Client: What surface does this minibinder cover?

Consultant: Mainly strands and adjoining loops of a bacterial OB-fold nucleic acid binding domain-containing protein. The binder's two helices lie against them. Every structure and binding outcome here comes from prediction rather than measurement.

Client: The target sequence is: MALAACVILWTIPAIAHHSFAAEFDANKPVTMKGFVTKVEWTNPHVWFYINVKNQDGTTSNWGFEMGPPHGLQARGWKRETMKLGDEVIVAGTLAKNGSNRGNARTVTMASTGQKLGAGSSEAETP

The 89-residue starting binder is: SLIEIILIILIIINLARMYDVREEAKSLEKEYEVLPRKLREAAETPREKEELPKSLRQVRRERREERRTARIEYAIAKIRIIISLILLQ

A model of the two together, with the target as the first chain:
Amino acid sequence: MALAACVILWTIPAIAHHSFAAEFDANKPVTMKGFVTKVEWTNPHVWFYINVKNQDGTTSNWGFEMGPPHGLQARGWKRETMKLGDEVIVAGTLAKNGSNRGNARTVTMASTGQKLGAGSSEAETP
Amino acid sequence: SLIEIILIILIIINLARMYDVREEAKSLEKEYEVLPRKLREAAETPREKEELPKSLRQVRRERREERRTARIEYAIAKIRIIISLILLQ
Repeated sequence: MALAACVILWTIPAIAHHSFAAEFDANKPVTMKGFVTKVEWTNPHVWFYINVKNQDGTTSNWGFEMGPPHGLQARGWKRETMKLGDEVIVAGTLAKNGSNRGNARTVTMASTGQKLGAGSSEAETP
Repeated sequence: SLIEIILIILIIINLARMYDVREEAKSLEKEYEVLPRKLREAAETPREKEELPKSLRQVRRERREERRTARIEYAIAKIRIIISLILLQ
């Protein structure tokens, strides 16, 4: 009885924040600038999304994977470090599948120039 | 008993979760008040201004989704507490 209840209690939150981890290509580096539109501060990876102005004046929504919250906090991140509306410069690698997704290795806050490491150990695998 | 201790710990964890969800939702609402203004100020060219309604619609959709997610997470934590209290009897 208690074990079944514990399993049920564990599985419900995963549904609310479920996302597929994308495989990333270390041979496709990217740097982009945009305004933060969403932050998912969750395990096993933090995700954030930016509104990017393309060269032709259109906009695209890009999502970037970062490391887990505890690893990011060890590098100086807090949940509040990146707020909606902040302009950031993201350096990382693109998803292999051609989606508007990448793995962030560093994030620079455009307003302050503060640069923070964002990579996960999984994203660093060749 | 060990089971009762585990259930009490789970109640405490979920009470803390309910508090955290509410505080995060309040902070996020403040940010959602600012984001559309920043997007409007960043649109400099005629093409960027033409695209602005699309970006603003996306912001409104994300705001609604975040509110829904917060309500769901709050409700789940509350349900977990109720189940734990029932099991303690």

What does Leu35Trp do in the binder's first helix?

Consultant: Leu35 rests against target Thr37 and Leu84. With tryptophan, the design is far inferior to the start by the score. The binder has no reliable placement, perhaps because the indole is too bulky for that space.

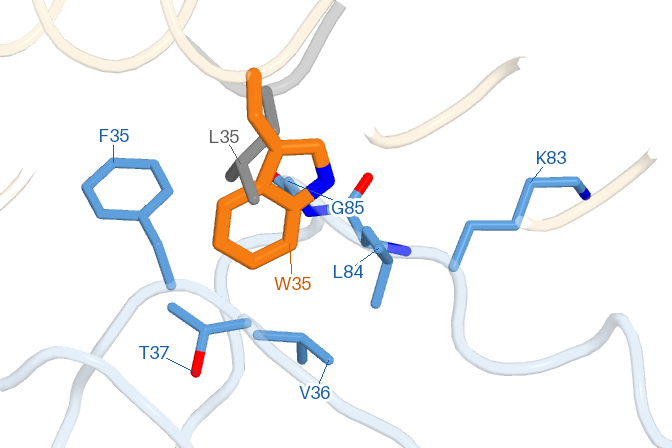
Leu35Trp overlaid on the earlier pose near target Thr37 and Leu84, with the old side chain gray, the new one orange and target residues blue. Throughout, dashed lines are the polar contacts of just the one model drawn; the text follows the consensus of the predictions, so the two can differ.

Client: And Ala42Thr, further along that helix?

Consultant: Ala42 touches target Phe35, and its backbone hydrogen-bonds to target Lys53. The modelled interface deteriorates relative to the start. Docking becomes uncertain, suggesting that branched threonine crowds a close approach.

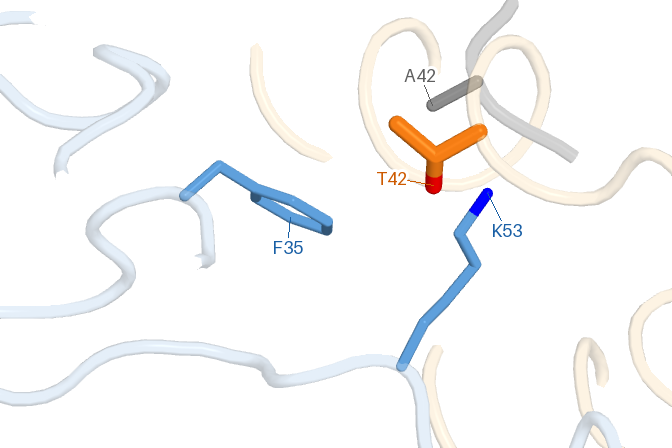
Ala42Thr beside target Phe35 and Lys53.

Client: What about Glu51Asp in the second helix?

Consultant: Glu51 lies against target Thr58 and hydrogen-bonds to the backbone of target Thr59. By the score, this design is far inferior to the start. No convincing arrangement emerges. Aspartate keeps the charge but is one carbon shorter, so reach probably matters.

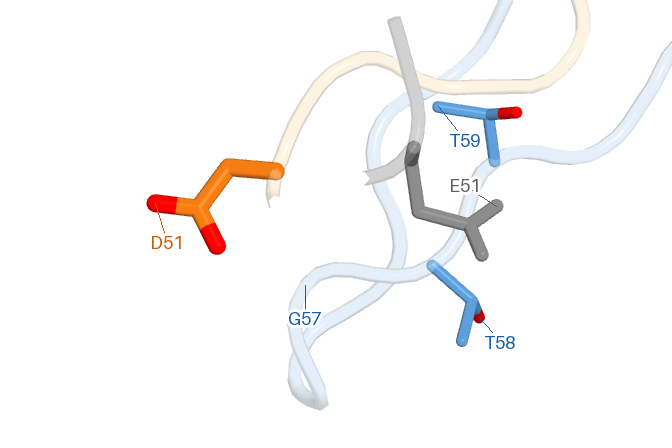
Glu51Asp overlaid on the earlier pose near target Thr58 and Thr59.

Client: How does Glu31Gln fare?

Consultant: In the first helix, Glu31 contacts target Lys83 and Leu84, hydrogen-bonding to the latter's backbone. The modelled interface improves, and this becomes the working design, on which edits now build. Glutamine makes the same contacts, so they don't explain the gain, though a neutral amide may be easier to shield from water than a carboxylate.

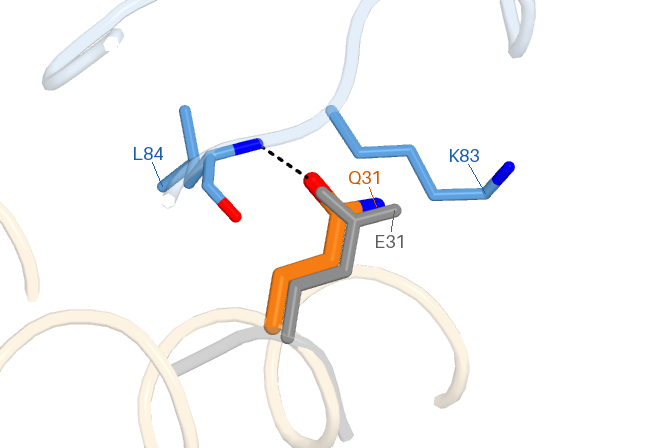
Glu31Gln beside target Lys83 and Leu84.

Client: What happens with Leu39Ser?

Consultant: Leu39, also in the first helix, sits against target Phe35 and Asn51. The modelled interface deteriorates sharply. The binder's position becomes unclear, plausibly because small, polar serine cannot replace leucine's nonpolar packing.

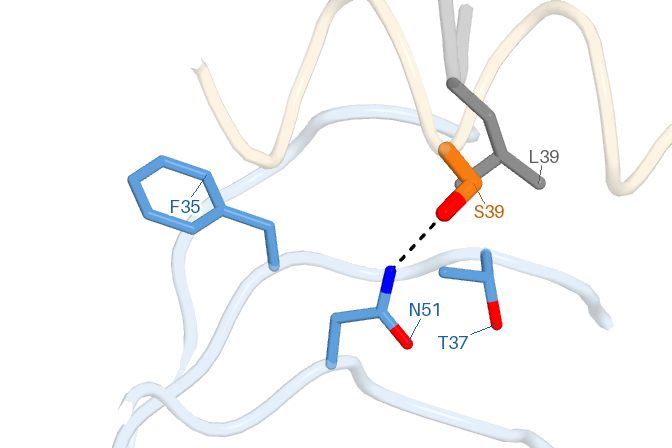
Leu39Ser near target Phe35, Thr37 and Asn51.

Client: And Glu48Asp?

Consultant: From the second helix, Glu48 touches target Gly57 and forms a salt bridge with target Lys53. The result is far inferior to the working design by the score. The complex cannot be modelled with confidence; the shorter acid may fall short of the lysine.

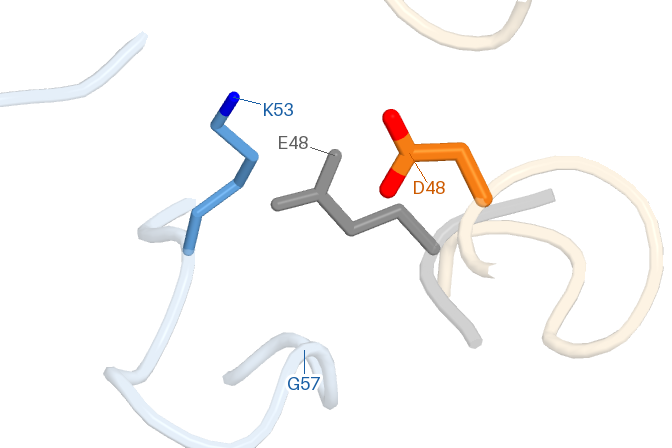
Glu48Asp overlaid on the earlier pose near target Lys53 and Gly57.

Client: What does Lys54Ser do?

Consultant: Lys54, on the same helix, hydrogen-bonds to the backbone of target Thr59. Here the modelled interface deteriorates greatly. There is no dependable pose, and serine is probably too short to supply that bond.

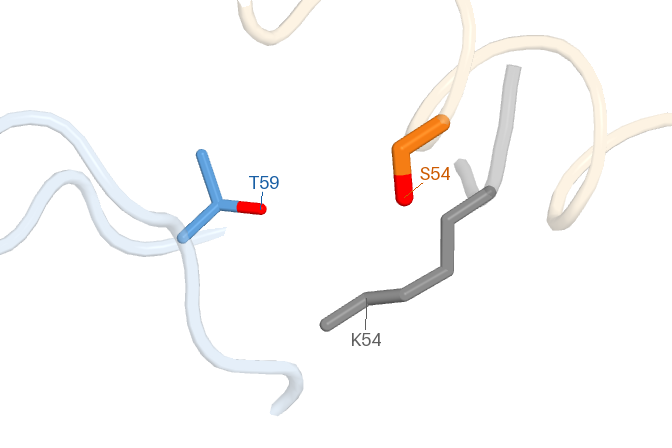
Lys54Ser beside target Thr59.

Client: How about Glu65Gln?

Consultant: In the working design, this second-helix glutamate only grazes target Lys38. The two designs are about level by the score, so Glu65 stays. Glutamine has no persistent contact, and binder Glu62 loses its salt bridge to target Lys38, which suggests that bridge contributes little.

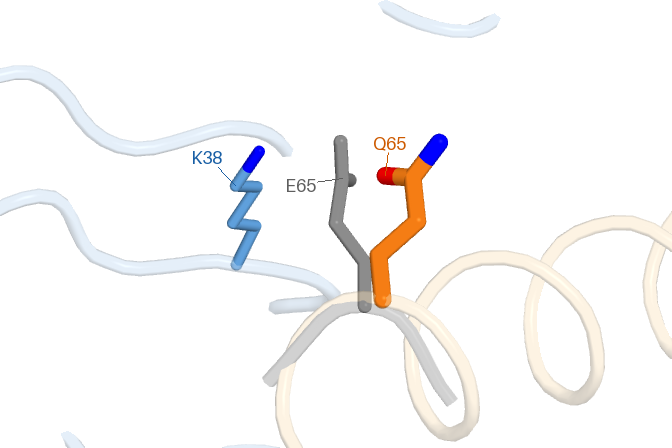
Glu65Gln near target Lys38.

Client: And Glu62Asn, a turn away?

Consultant: Glu62 lies against target Lys38 and makes that salt bridge. The design is far superior by the score, so the edit joins Glu31Gln in the working design. Asparagine only brushes target Thr37 and Lys38, leaving the gain unexplained by contacts. A shorter, neutral side chain may simply fit more comfortably against this strand.

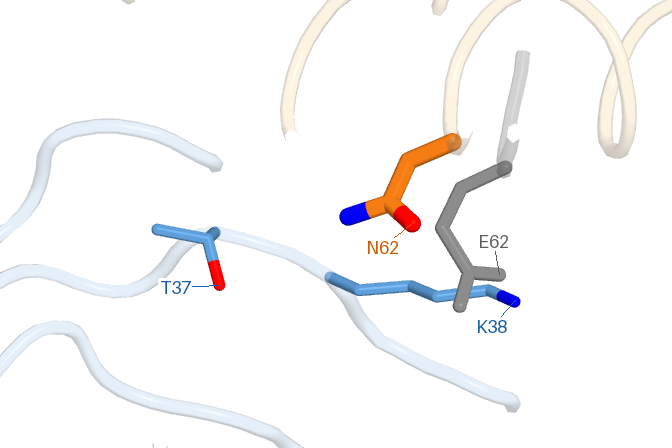
Glu62Asn beside target Thr37 and Lys38.

Client: What comes of Leu39Phe?

Consultant: Leu39 still meets target Phe35 and Asn51. With the ring there, the modelled interface deteriorates. Phenylalanine keeps both contacts and adds target Thr37, while binder Leu35 reaches target Phe35. However, binder Ala42 leaves target Phe35, and binder Ser55 loses its hydrogen bond to target Asn51. The extra bulk seems to displace its neighbours.

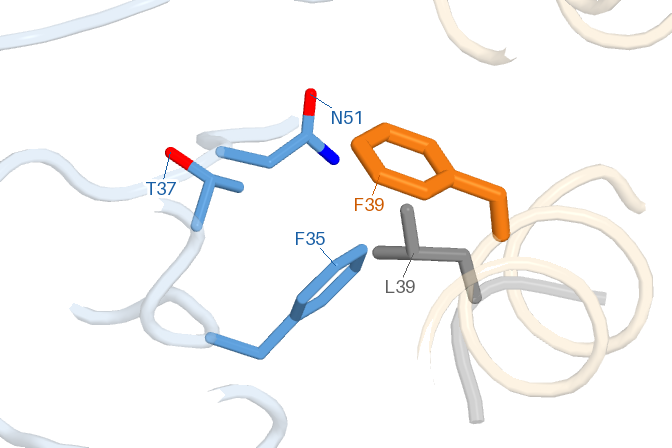
Leu39Phe among target Phe35, Thr37 and Asn51.

Client: And Arg80Ala, late in the second helix?

Consultant: Arg80 has only a glancing contact with target Trp10. The modelled interface is about as good as before, and the edit is not kept. Alanine makes no lasting contact, although binder Asn62 gains a hydrogen bond to the backbone of target Thr37. Position 80 appears peripheral.

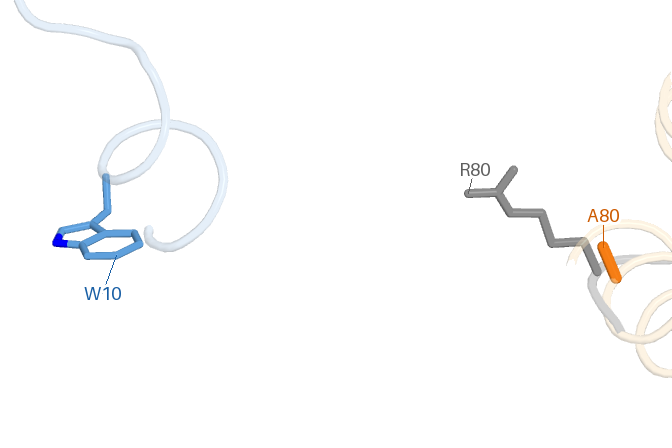
Arg80Ala near target Trp10.

Client: What about Glu66Asp?

Consultant: Glu66, in the second helix, skims target Lys38 and Val39. The modelled interface improves, making Glu31Gln+Glu62Asn+Glu66Asp the working design. Aspartate forms a salt bridge with target Lys38, and binder Asn62 hydrogen-bonds to the backbone of target Thr37. The shorter acid probably places its charge better.

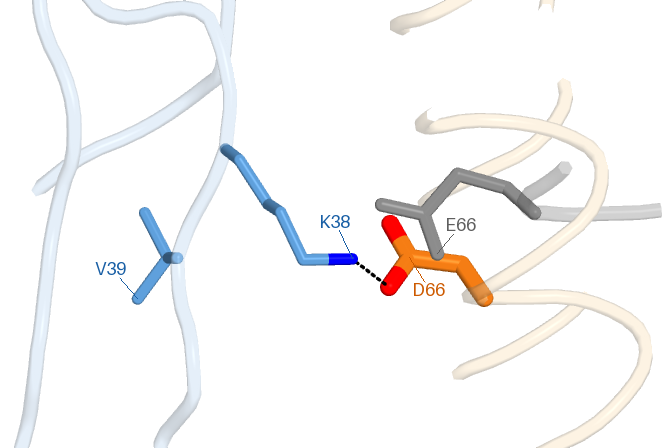
Glu66Asp beside target Lys38 and Val39.

Client: And Asp66Gln at that same position?

Consultant: Asp66 pairs with target Lys38. Glutamine gives a design that is inferior by the score. It holds no stable contact, and binder Lys54 and Ser55 lose their hydrogen bonds to target Thr59. Since aspartate outranks both glutamate and glutamine, short length seems important here, probably together with charge.

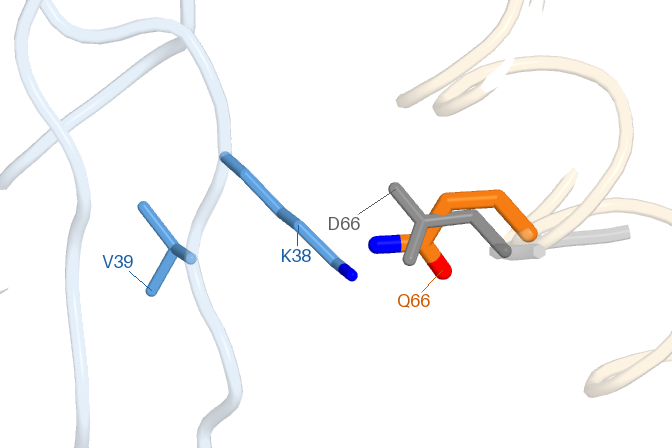
Asp66Gln near target Lys38 and Val39.

Client: How does Ser55His compare?

Consultant: Ser55, in the second helix, hydrogen-bonds to target Asn51 and Thr59. Against the working design, the modelled interface deteriorates. Histidine keeps the Asn51 bond but merely rests on Thr59. Binder Gln58 gains contacts with target Thr37 and Asn51, while binder Lys38 leaves target Gly85 and binder Leu39 leaves target Phe35 and Asn51. The ring may wedge the first helix away.

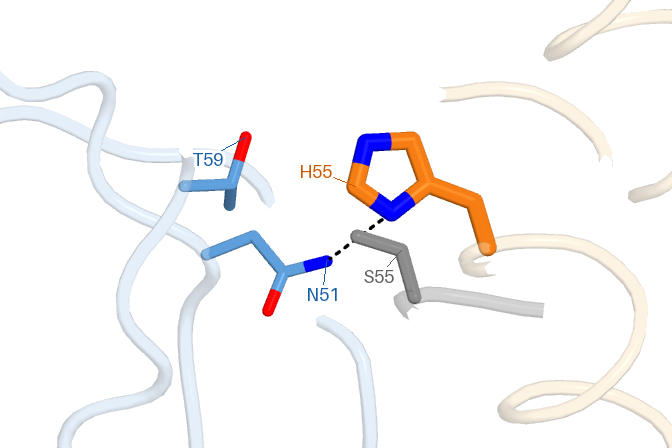
Ser55His beside target Asn51 and Thr59.

Client: What does Ile76Asp do?

Consultant: Ile76, far along the second helix, has no consistent target contact. The design is essentially tied by the score, so isoleucine remains. Aspartate finds no partner either, which likely explains the tolerance.

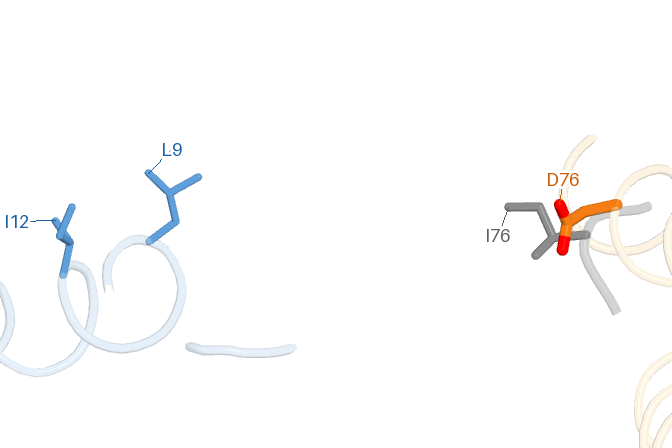
Ile76Asp with target Leu9 and Ile12.

Client: And Arg47Tyr?

Consultant: Early in the second helix, Arg47 lies against Gly57 in a target loop. The modelled interface deteriorates severely. Tyrosine touches the same glycine, so the contacts don't account for it. Arginine's charge or flexibility may matter.

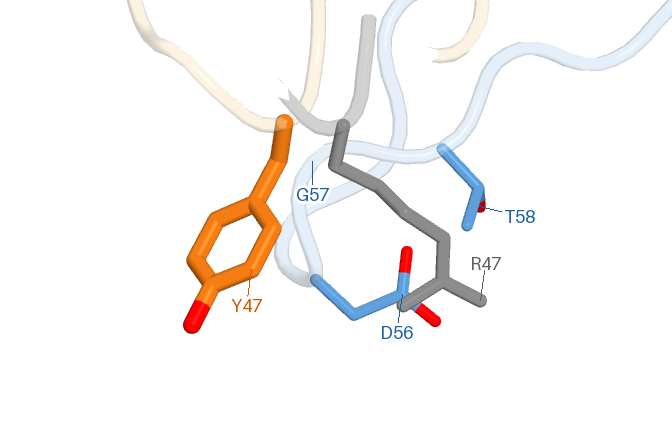
Arg47Tyr near target Asp56, Gly57 and Thr58.

Client: What about Lys38Arg in the binder's first helix?

Consultant: Binder Lys38 rests on target Gly85. By the score little changes, and the working design keeps lysine. Arginine preserves the contact and adds a hydrogen bond to that glycine's backbone, which may do little more than replace a bond to water.

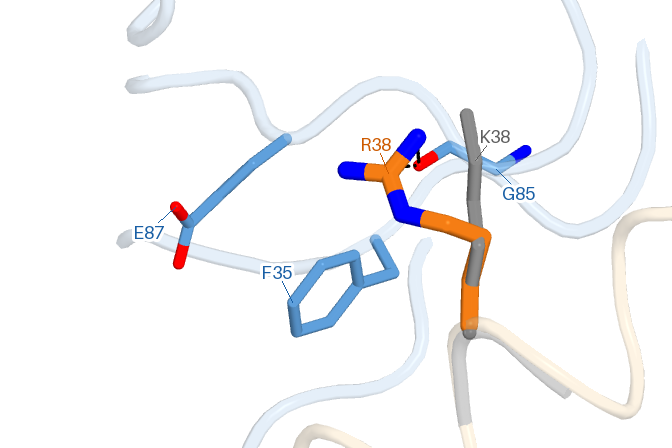
Lys38Arg near target Phe35, Gly85 and Glu87.

Client: Which design ranks highest overall?

Consultant: Glu31Gln+Glu62Asn+Glu66Asp, which is far superior to the start by the score and has a confidently predicted interface. Its sequence is: SLIEIILIILIIINLARMYDVREEAKSLEKQYEVLPRKLREAAETPREKEELPKSLRQVRRNRREDRRTARIEYAIAKIRIIISLILLQ

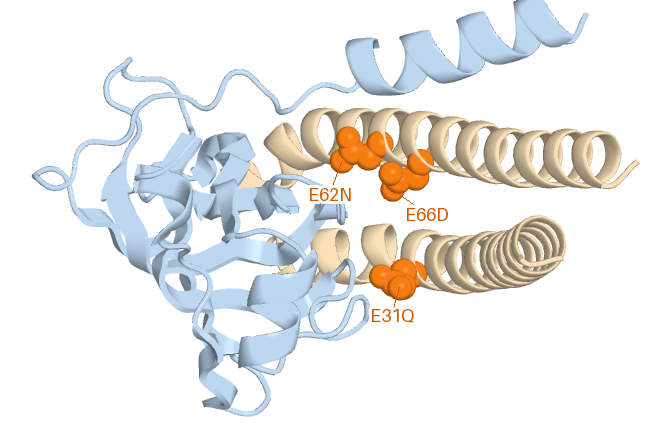
The whole final complex, target pale blue and binder pale orange, with the Glu31Gln+Glu62Asn+Glu66Asp side chains as orange spheres.

Client: So what does this target want from a binder?

Consultant: On the first helix, the predictions favor closely sized nonpolar side chains. Binder Leu28, Tyr32 and Leu35 gather around target Leu84, while binder Leu39 and a small Ala42 cover target Phe35. A neutral Gln31 is preferred beside the backbone of target Leu84. Binder Glu24 pairs with target Arg79, though no edit tests it, nor positions 28 and 32.

On the second helix, they favor polar groups with suitable reach. That means long Arg47, Glu48, Glu51 and Lys54 along the target stretch from Lys53 to Thr59, and a small Ser55 between target Asn51 and Thr59. Near target Thr37 and Lys38, shorter binder residues do better: neutral Asn62 and acidic Asp66.

The predictions argue against added bulk at binder positions 35, 39, 42 and 55, shortening at 39, 48, 51 and 54, tyrosine at 47 and glutamine at 66. Binder positions 38, 65, 76 and 80 tolerate the edits tried, and an extra contact alone is no guarantee of stronger predicted binding.